# Fitting helices to an arginine-lined protein surface

A binding site that mixes greasy and charged groups poses an awkward problem: covering the greasy ones pays off, but any charge buried along the way needs a partner to replace the water it loses. The target here, a gamma-butyrobetaine hydroxylase-like N-terminal domain-containing protein from Betaproteobacteria, offers such a site. Valine, isoleucine, proline and tyrosine lie alongside arginine-bearing loops and exposed backbone.

Every structure and outcome below reflects a computer prediction, and none came from a lab experiment.

Target sequence: MPNDFAPAEIRQLPASGALEIKWNDGLVSHLKDAELRRACRCTTCRQLTDKMLPIPCPEAISILSIVPVGSYAIQISFNDGHDRGIFPWEYLRQLGGGK

Starting binder sequence: KFKKKFKGSSGYMTLSEYRQAIAEFIEEVVEGVKSKDEFKKEVFEYMKEGLDEFRKNNPDESESPITEKDFYELQDWHIDDAEQYYDWKKEQNQ

Folding the sequences together gives this model.
Amino acid sequence: MPNDFAPAEIRQLPASGALEIKWNDGLVSHLKDAELRRACRCTTCRQLTDKMLPIPCPEAISILSIVPVGSYAIQISFNDGHDRGIFPWEYLRQLGGGK
Amino acid sequence: KFKKKFKGSSGYMTLSEYRQAIAEFIEEVVEGVKSKDEFKKEVFEYMKEGLDEFRKNNPDESESPITEKDFYELQDWHIDDAEQYYDWKKEQNQ
């Protein structure tokens, strides 16, 4: 059984406001833009979480772009100007519930 | 152990290739460093080394895709990436 998984395909679904990840083990994850925005672990968002404050997520939040970071992650830019969040594959898999 | 990665397939590195080389370095080094401060220092030094190599291969800076301003912005980006990735890997090892 493979223990390493990575995306085989990542698709932005603007009509649904979601990101679809097809993993190399056949699983498919669907992650809403708002879920991803709330899950950001950049320095600014970590500072809010450390202070027990909510991470802001506008109602009309959407992903503007996705850029690969090495072979381990994507960087996601959102329409609220937030663009420093790095999302490793393992984290994306966990957010999608591992199914 | 460290391999020179800034002379890619073409002999000249694009801005995109430079960014990916830094990210790959981050991935290669994160588990071998003793502290976050050491990690950030190594990433910074690697970025400086890569920029020096890039400038040697692109002596006409008017044609260069990497300005001094770009370097400072890239520095912020990659150091933030390094911090995020280090913290993530540390949390996974507990």

This 94-residue minibinder met the target with helices 1 and 3. A script chose the changes, and each mutant was built on and compared with the best design so far, called the parent.

## The target's Gly70 turn and Arg84 loop

The first mutant was Q20F/I26M/D80V/Q84M. In helix 1, Gln20 hydrogen-bonded to the backbone of target Gly70, and Ile26 grazed target Tyr72. In helix 3, Asp80 bonded to the target's Thr43 and Arg84, while Gln84 lay against target Arg41, Cys42 and Ile86 and hydrogen-bonded to the backbone of target Arg84 and Ile86. Carrying these changes, the binder was predicted to attach less firmly, and it could not be placed reliably. Replacing polar side chains with greasy ones probably left target groups without partners, though no single change could be blamed.

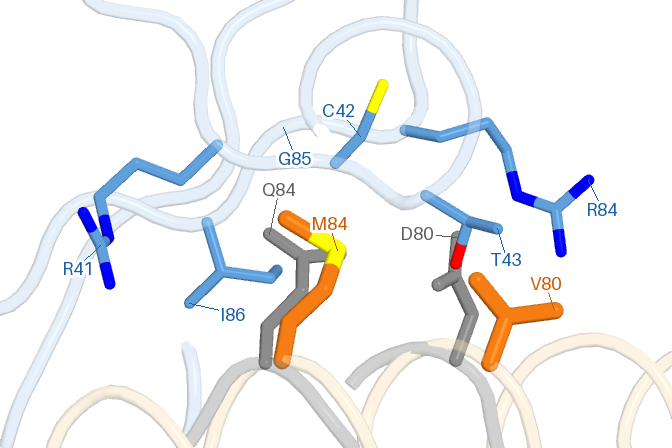
Q84M and D80V, overlaid on the parent's pose near target Arg41, Thr43, Arg84 and Ile86, with old side chains gray, new ones orange and target residues blue. The close-ups each come from a single predicted structure, whose polar contacts are dashed; the text goes by what most predictions agree on, which may be fewer bonds.

A23L enlarged a helix 1 alanine that rested against target Val69. The bottom line was poorer predicted binding, with no dependable bound arrangement. The helix may have passed too close to the target here to accommodate leucine.

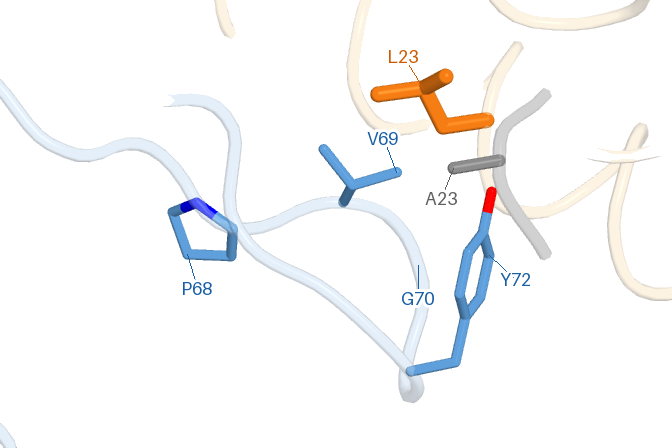
A23L beside target Pro68, Val69, Gly70 and Tyr72.

E27K/Q84K put lysines in both helices. Glu27 had hydrogen-bonded to target Ser71 and leaned on Tyr72, while Gln84 had gripped the target's backbone. This mutant was expected to associate less readily than the parent, and its position on the target was uncertain. Lysine cannot both donate and accept hydrogen bonds as glutamine does, and at binder position 84 it would bring positive charge toward target Arg41. That was a plausible cause, although the pair was not separated here.

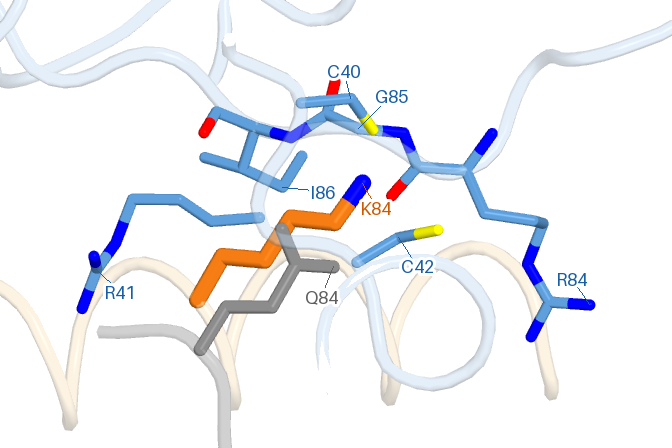
Q84K, overlaid on the parent's pose, near target Arg41, Cys42, Arg84 and Ile86.

## Around the target's Gln75, Pro88 and Val69

W77F trimmed a helix 3 tryptophan that touched target Gln75, Asp83 and Arg84. Once it was made, the modelled interaction was strengthened. Phenylalanine kept the contact with target Arg84, and the binder's Arg19 gained a hydrogen bond to target Gln75. The smaller ring may have let the helices settle more comfortably. This mutant became the parent.

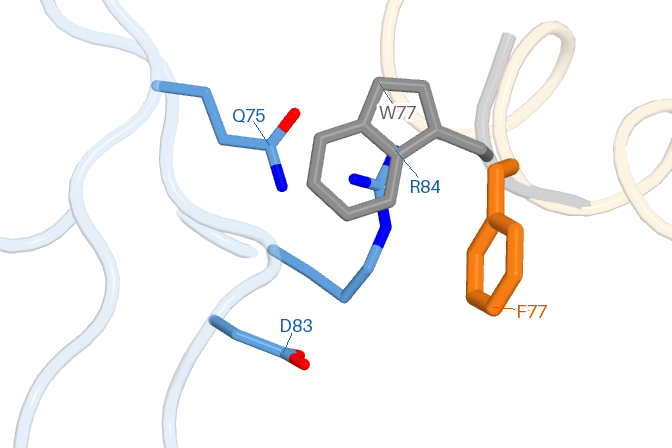
W77F beside target Gln75, Asp83 and Arg84.

R19N shortened the helix 1 arginine that now reached target Gln75. With this change, the binder was predicted to hold on less firmly. Asparagine made no lasting contact, and a new touch between binder Gln20 and target Gly70 did not compensate. Asparagine can hydrogen-bond, but it presumably lacked the reach.

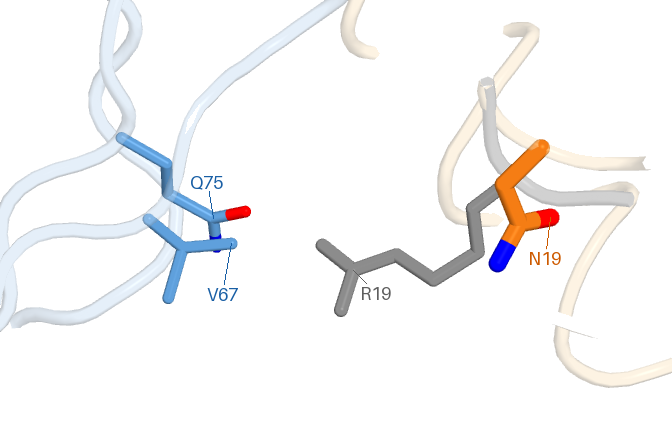
R19N near target Val67 and Gln75.

W88I replaced a helix 3 tryptophan spread across target Arg41, Pro88, Glu90, Tyr91 and Gln94. The computed verdict was poorer binding, and no trustworthy complex emerged. Flat rings sit well against proline and arginine, and a compact, branched isoleucine probably could not cover that surface.

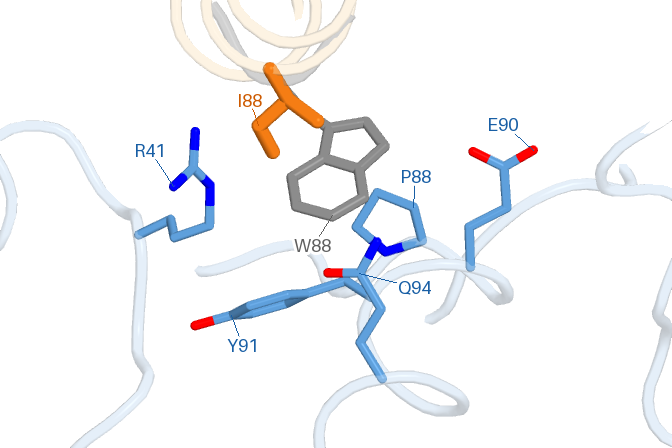
W88I, overlaid on the parent's pose, near target Arg41, Pro88, Glu90 and Tyr91.

A23V/D80L altered both helices. Ala23 had nestled against target Val69 and Tyr72, with a backbone hydrogen bond to the latter, and Asp80 had paired with target Thr43 and Arg84. The mutant was predicted to associate far less readily and had no reliable placement. Crowding at binder position 23 and the loss of a salt bridge could each have contributed.

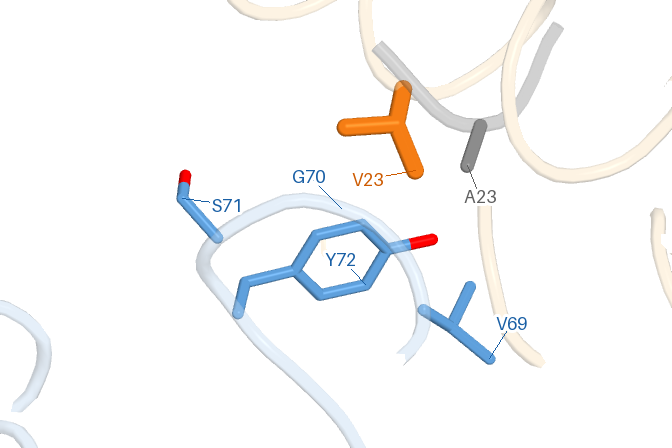
A23V beside target Val69, Gly70, Ser71 and Tyr72.

## The target's Ser71, Tyr72 and neighboring strands

E27K, now on its own, reversed the charge of a helix 1 residue lying against target Tyr72. This strengthened the predicted interaction. Lysine kept that contact and hydrogen-bonded to target Ser71, as did binder Glu24. The binder's Gln20 and Phe77 picked up target Gly70 and Ile86 respectively, while its Asp87 lost a salt bridge to target Arg46. Lysine's long hydrocarbon stem may have suited the tyrosine ring while leaving its charge in water. E27K was kept, which also pointed to Q84K as the likelier culprit in the earlier pair.

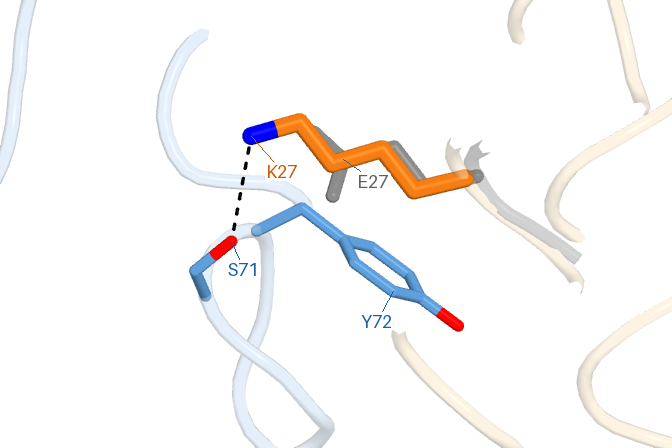
E27K beside target Ser71 and Tyr72.

A23T/D81R changed the alanine against target Val69 and Tyr72, along with a helix 3 aspartate that hydrogen-bonded to target Tyr72 and touched Ile86. Carrying both, the binder was expected to attach less firmly. Thr23 still met target Val69 and kept a backbone bond to Tyr72, while Arg81 reached target Val69 and Gln75. However, binder Gln20 let go of target Gly70, and Phe77 left target Ile86. The added bulk may have nudged the helices out of place.

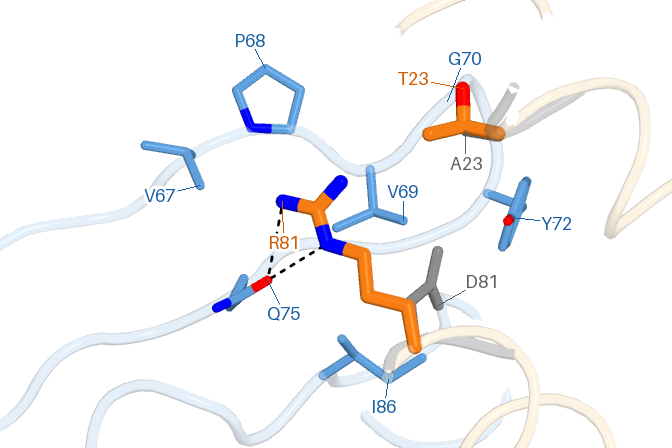
D81R and A23T among target Val69, Gly70, Tyr72, Gln75 and Ile86.

E24Y/D80V/D81N/E83M rewrote several acidic residues. Glu24 had hydrogen-bonded to target Ser71, Asp80 had paired with target Arg84, Asp81 had met target Tyr72 and Ile86, and Glu83 had brushed target Thr43. The upshot was much poorer predicted binding, with no credible pose. Stripping so much negative charge beside an arginine-rich surface was probably costly, but the individual effects were unresolved.

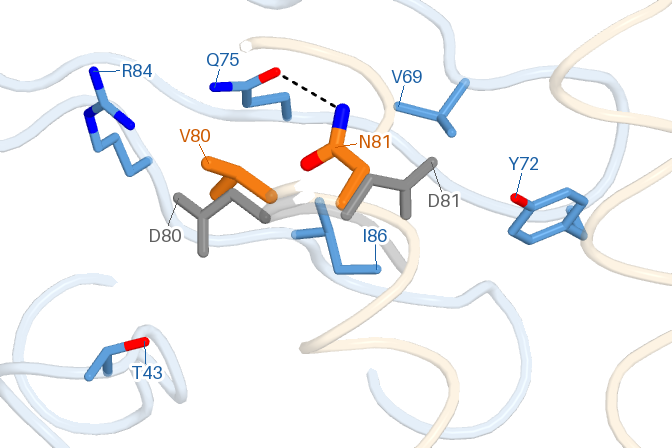
D81N and D80V near target Thr43, Tyr72, Arg84 and Ile86.

A23K put a long, charged side chain where alanine had fitted against target Val69 and Tyr72. This mutant was computed to associate far less readily, and it could not be positioned with any certainty. Lysine likely combined crowding with the cost of pushing a charge into a largely nonpolar spot.

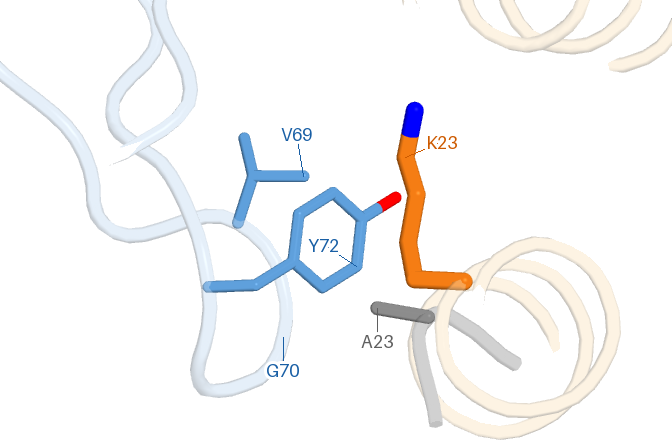
A23K beside target Val69, Gly70 and Tyr72.

F77L removed the ring that lay against target Gln75 and Ile86. Once it was made, the modelled interaction stayed about as strong as the parent's. Leucine touched target Arg84 instead, and hydrogen bonds were reshuffled: binder Gln20 and Ala23 gained them, while Lys27 and Asp81 lost theirs. A medium-sized hydrophobic group seemed sufficient here, aromatic or not. The parent kept Phe77.

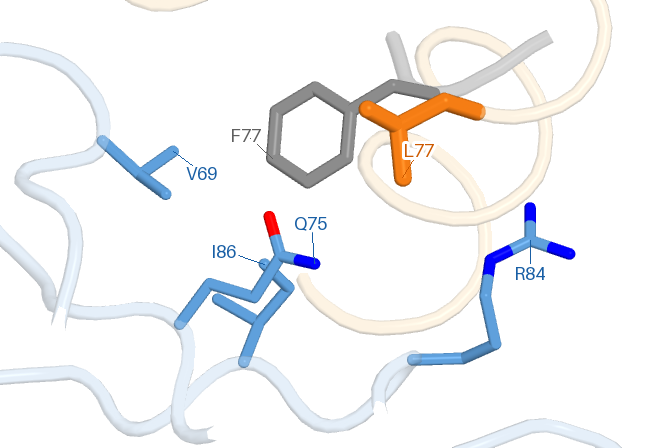
F77L among target Val69, Gln75, Arg84 and Ile86.

E24S/D76E/F77L/E91K combined that leucine with changes to acidic residues. Glu24 had bonded to target Ser71, Asp76 had formed a salt bridge with target Arg84, and Glu91 had bridged target Arg41 and Arg46. With this set, the binder was predicted to attach far less firmly, and no convincing complex formed. Since F77L alone had been neutral, suspicion fell on the others, particularly E91K, which would face the arginines with a like charge.

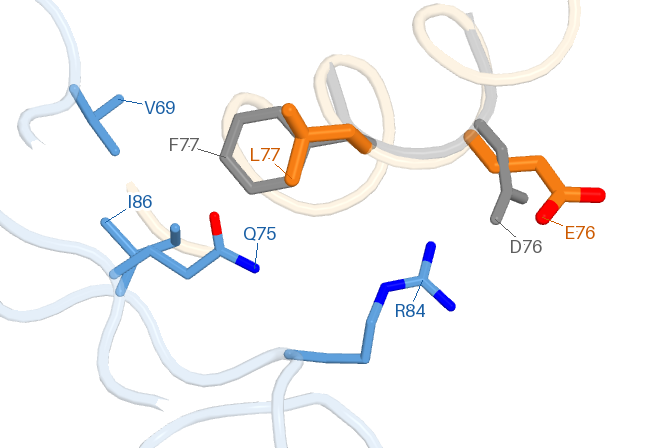
F77L and D76E, overlaid on the parent's pose, near target Gln75, Arg84 and Ile86.

## The nonpolar patches and the helices behind them

F54L/W88F paired a change in helix 2, which had no regular target contact, with a smaller ring in place of the tryptophan covering target Pro88 and its neighbors. The bottom line was improved predicted binding. Phe88 still covered target Arg41, Pro88, Glu90 and Tyr91, giving up Gln94, and binder Gln20 gained a hydrogen bond to the backbone of target Pro68. Leu54 stayed clear of the target. Unlike isoleucine, phenylalanine preserved a flat face, but the gain could not be assigned to either change. Both were carried forward.

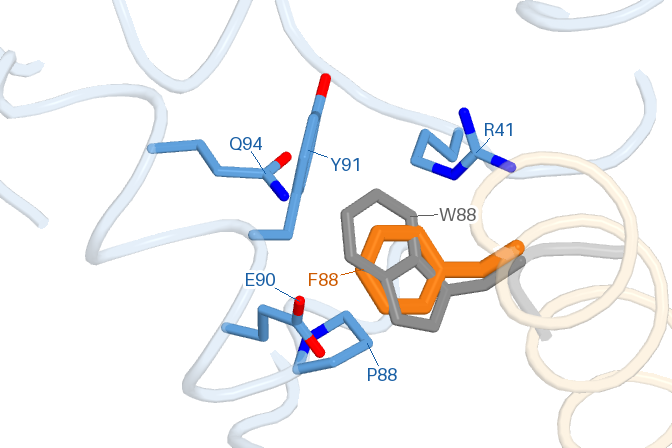
W88F against target Arg41, Pro88, Glu90 and Tyr91, with Gln94 nearby.

D81A cut back the aspartate that hydrogen-bonded to target Tyr72 and touched Ile86. The resulting mutant was expected to associate more readily than the parent. Alanine lost the hydrogen bond but kept the contact with target Ile86. Binder Ala23 and Asp80 gained hydrogen bonds to target Tyr72 and the Thr43 backbone respectively, while a few other contacts lapsed. Burying a carboxylate beside a greasy residue had probably cost more than its bond returned. Ala81 joined the parent.

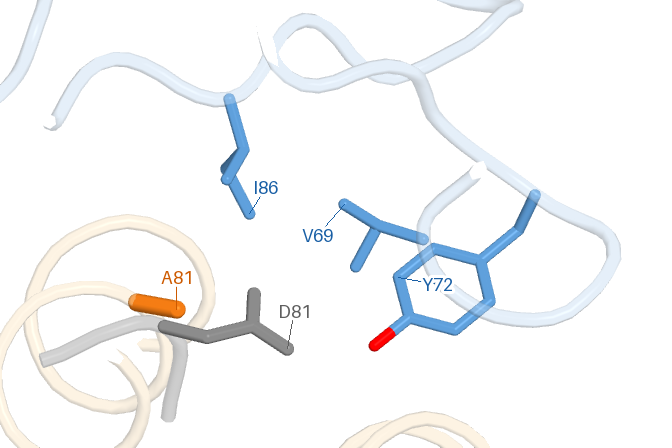
D81A among target Val69, Tyr72 and Ile86.

A23L was tried again in this newer background, where alanine touched target Val69 and bonded through its backbone to Tyr72. The change undermined the predicted interaction. This time leucine retained both contacts, and binder Asp80 and Glu83 gained polar ones, but Phe77 lost target Ile86. The extra bulk may have disturbed the neighboring helix's fit.

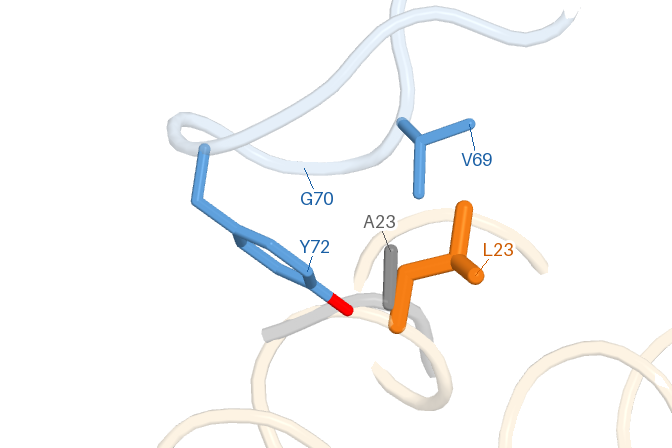
A23L in the later parent, beside target Val69, Gly70 and Tyr72.

V33P/L51V/F71L/H78M changed residues in a binder loop, helix 2 and helix 3, none in steady contact with the target. Carrying them, the binder was predicted to attach more firmly. The new residues made no steady contacts either, but binder Arg19 gained hydrogen bonds to target Gln75 and the Pro68 backbone, and Asp76 gained a backbone bond to target Arg84. Internal repacking may have adjusted the helices, though the contacts did not reveal which change mattered. The whole set was kept.

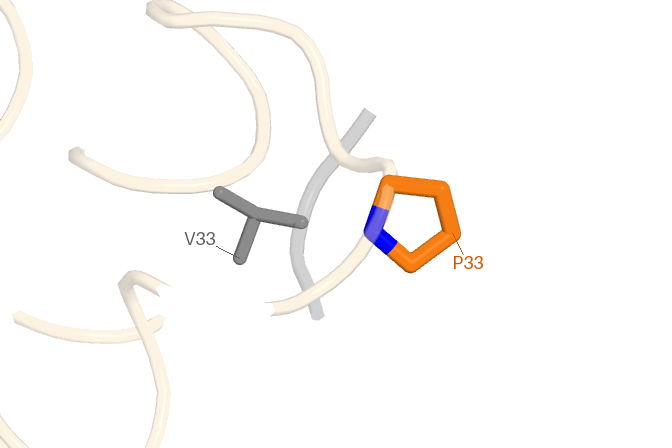
V33P, with the old binder overlaid on the new pose and no target residue close enough to draw.

## The target's Gly70 turn and arginine pair

E24Y/E91R replaced glutamates in both binding helices. Glu24 had lain against target Gly70 and bonded to the side chain and backbone of Ser71, while Glu91 had paired with target Arg41 and Arg46. The computed result was much poorer binding. Tyr24 found no steady contact, Arg91 sat near the like-charged target Arg41, and binder Phe88 lost its hold on that arginine. A new salt bridge from binder Asp87 to target Arg46 was not enough. Lost hydrogen bonds and repulsion could both have mattered.

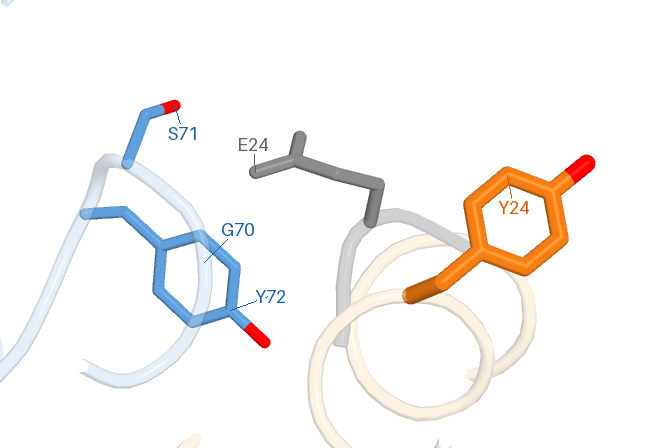
E24Y beside target Gly70, Ser71 and Tyr72.

A23G removed the methyl group that touched target Val69 and Tyr72. This mutant was predicted to associate about as readily as the parent. Glycine kept the backbone hydrogen bond to target Tyr72, binder Phe77 moved against target Val69, and binder Gln84 lost touch with target Gly85. Close approach apparently mattered more than the methyl itself. The parent retained alanine.

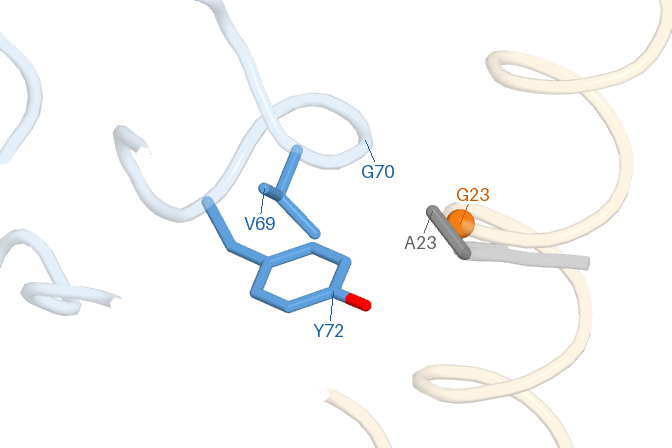
A23G beside target Val69, Gly70 and Tyr72.

## The interface as a whole

The best design carried E27K/V33P/L51V/F54L/F71L/W77F/H78M/D81A/W88F. It was predicted to bind far better than the starting design, with a confidently modelled interface.

Final binder sequence: KFKKKFKGSSGYMTLSEYRQAIAEFIKEVVEGPKSKDEFKKEVFEYMKEGVDELRKNNPDESESPITEKDLYELQDFMIDAAEQYYDFKKEQNQ

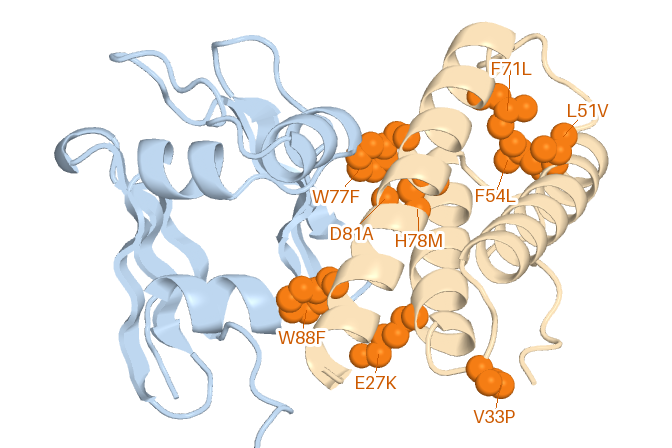
The final complex, with the target pale blue, the binder pale orange and side chains that differ from the start shown as orange spheres.

On the binder's helix 1, the predictions favored a very small residue at position 23, either alanine or glycine, against the target's Val69 and Tyr72. Around it they favored a long hydrogen-bond donor, Arg19, reaching target Gln75, and Lys27 along target Tyr72. Gln20 and Glu24 bonded to the target's Gly70 and Ser71.

On helix 3, they favored a medium hydrophobic side chain at position 77, a small uncharged one at 81 and an aromatic ring at 88, with binder Tyr85 also covering target Tyr72 and Pro88. The polar anchors were Gln84 against the target's backbone, Asp76 and Asp80 at target Arg84, and Glu91 at target Arg41 and Arg46. These anchors, like Gln20 and Glu24, were only changed in combinations, so their individual importance was less certain.

For this target, the predictions argued against bulk at binder position 23, a short side chain at 19, losing the ring at 88, and greasy or positive replacements for the polar residues facing the target's arginines.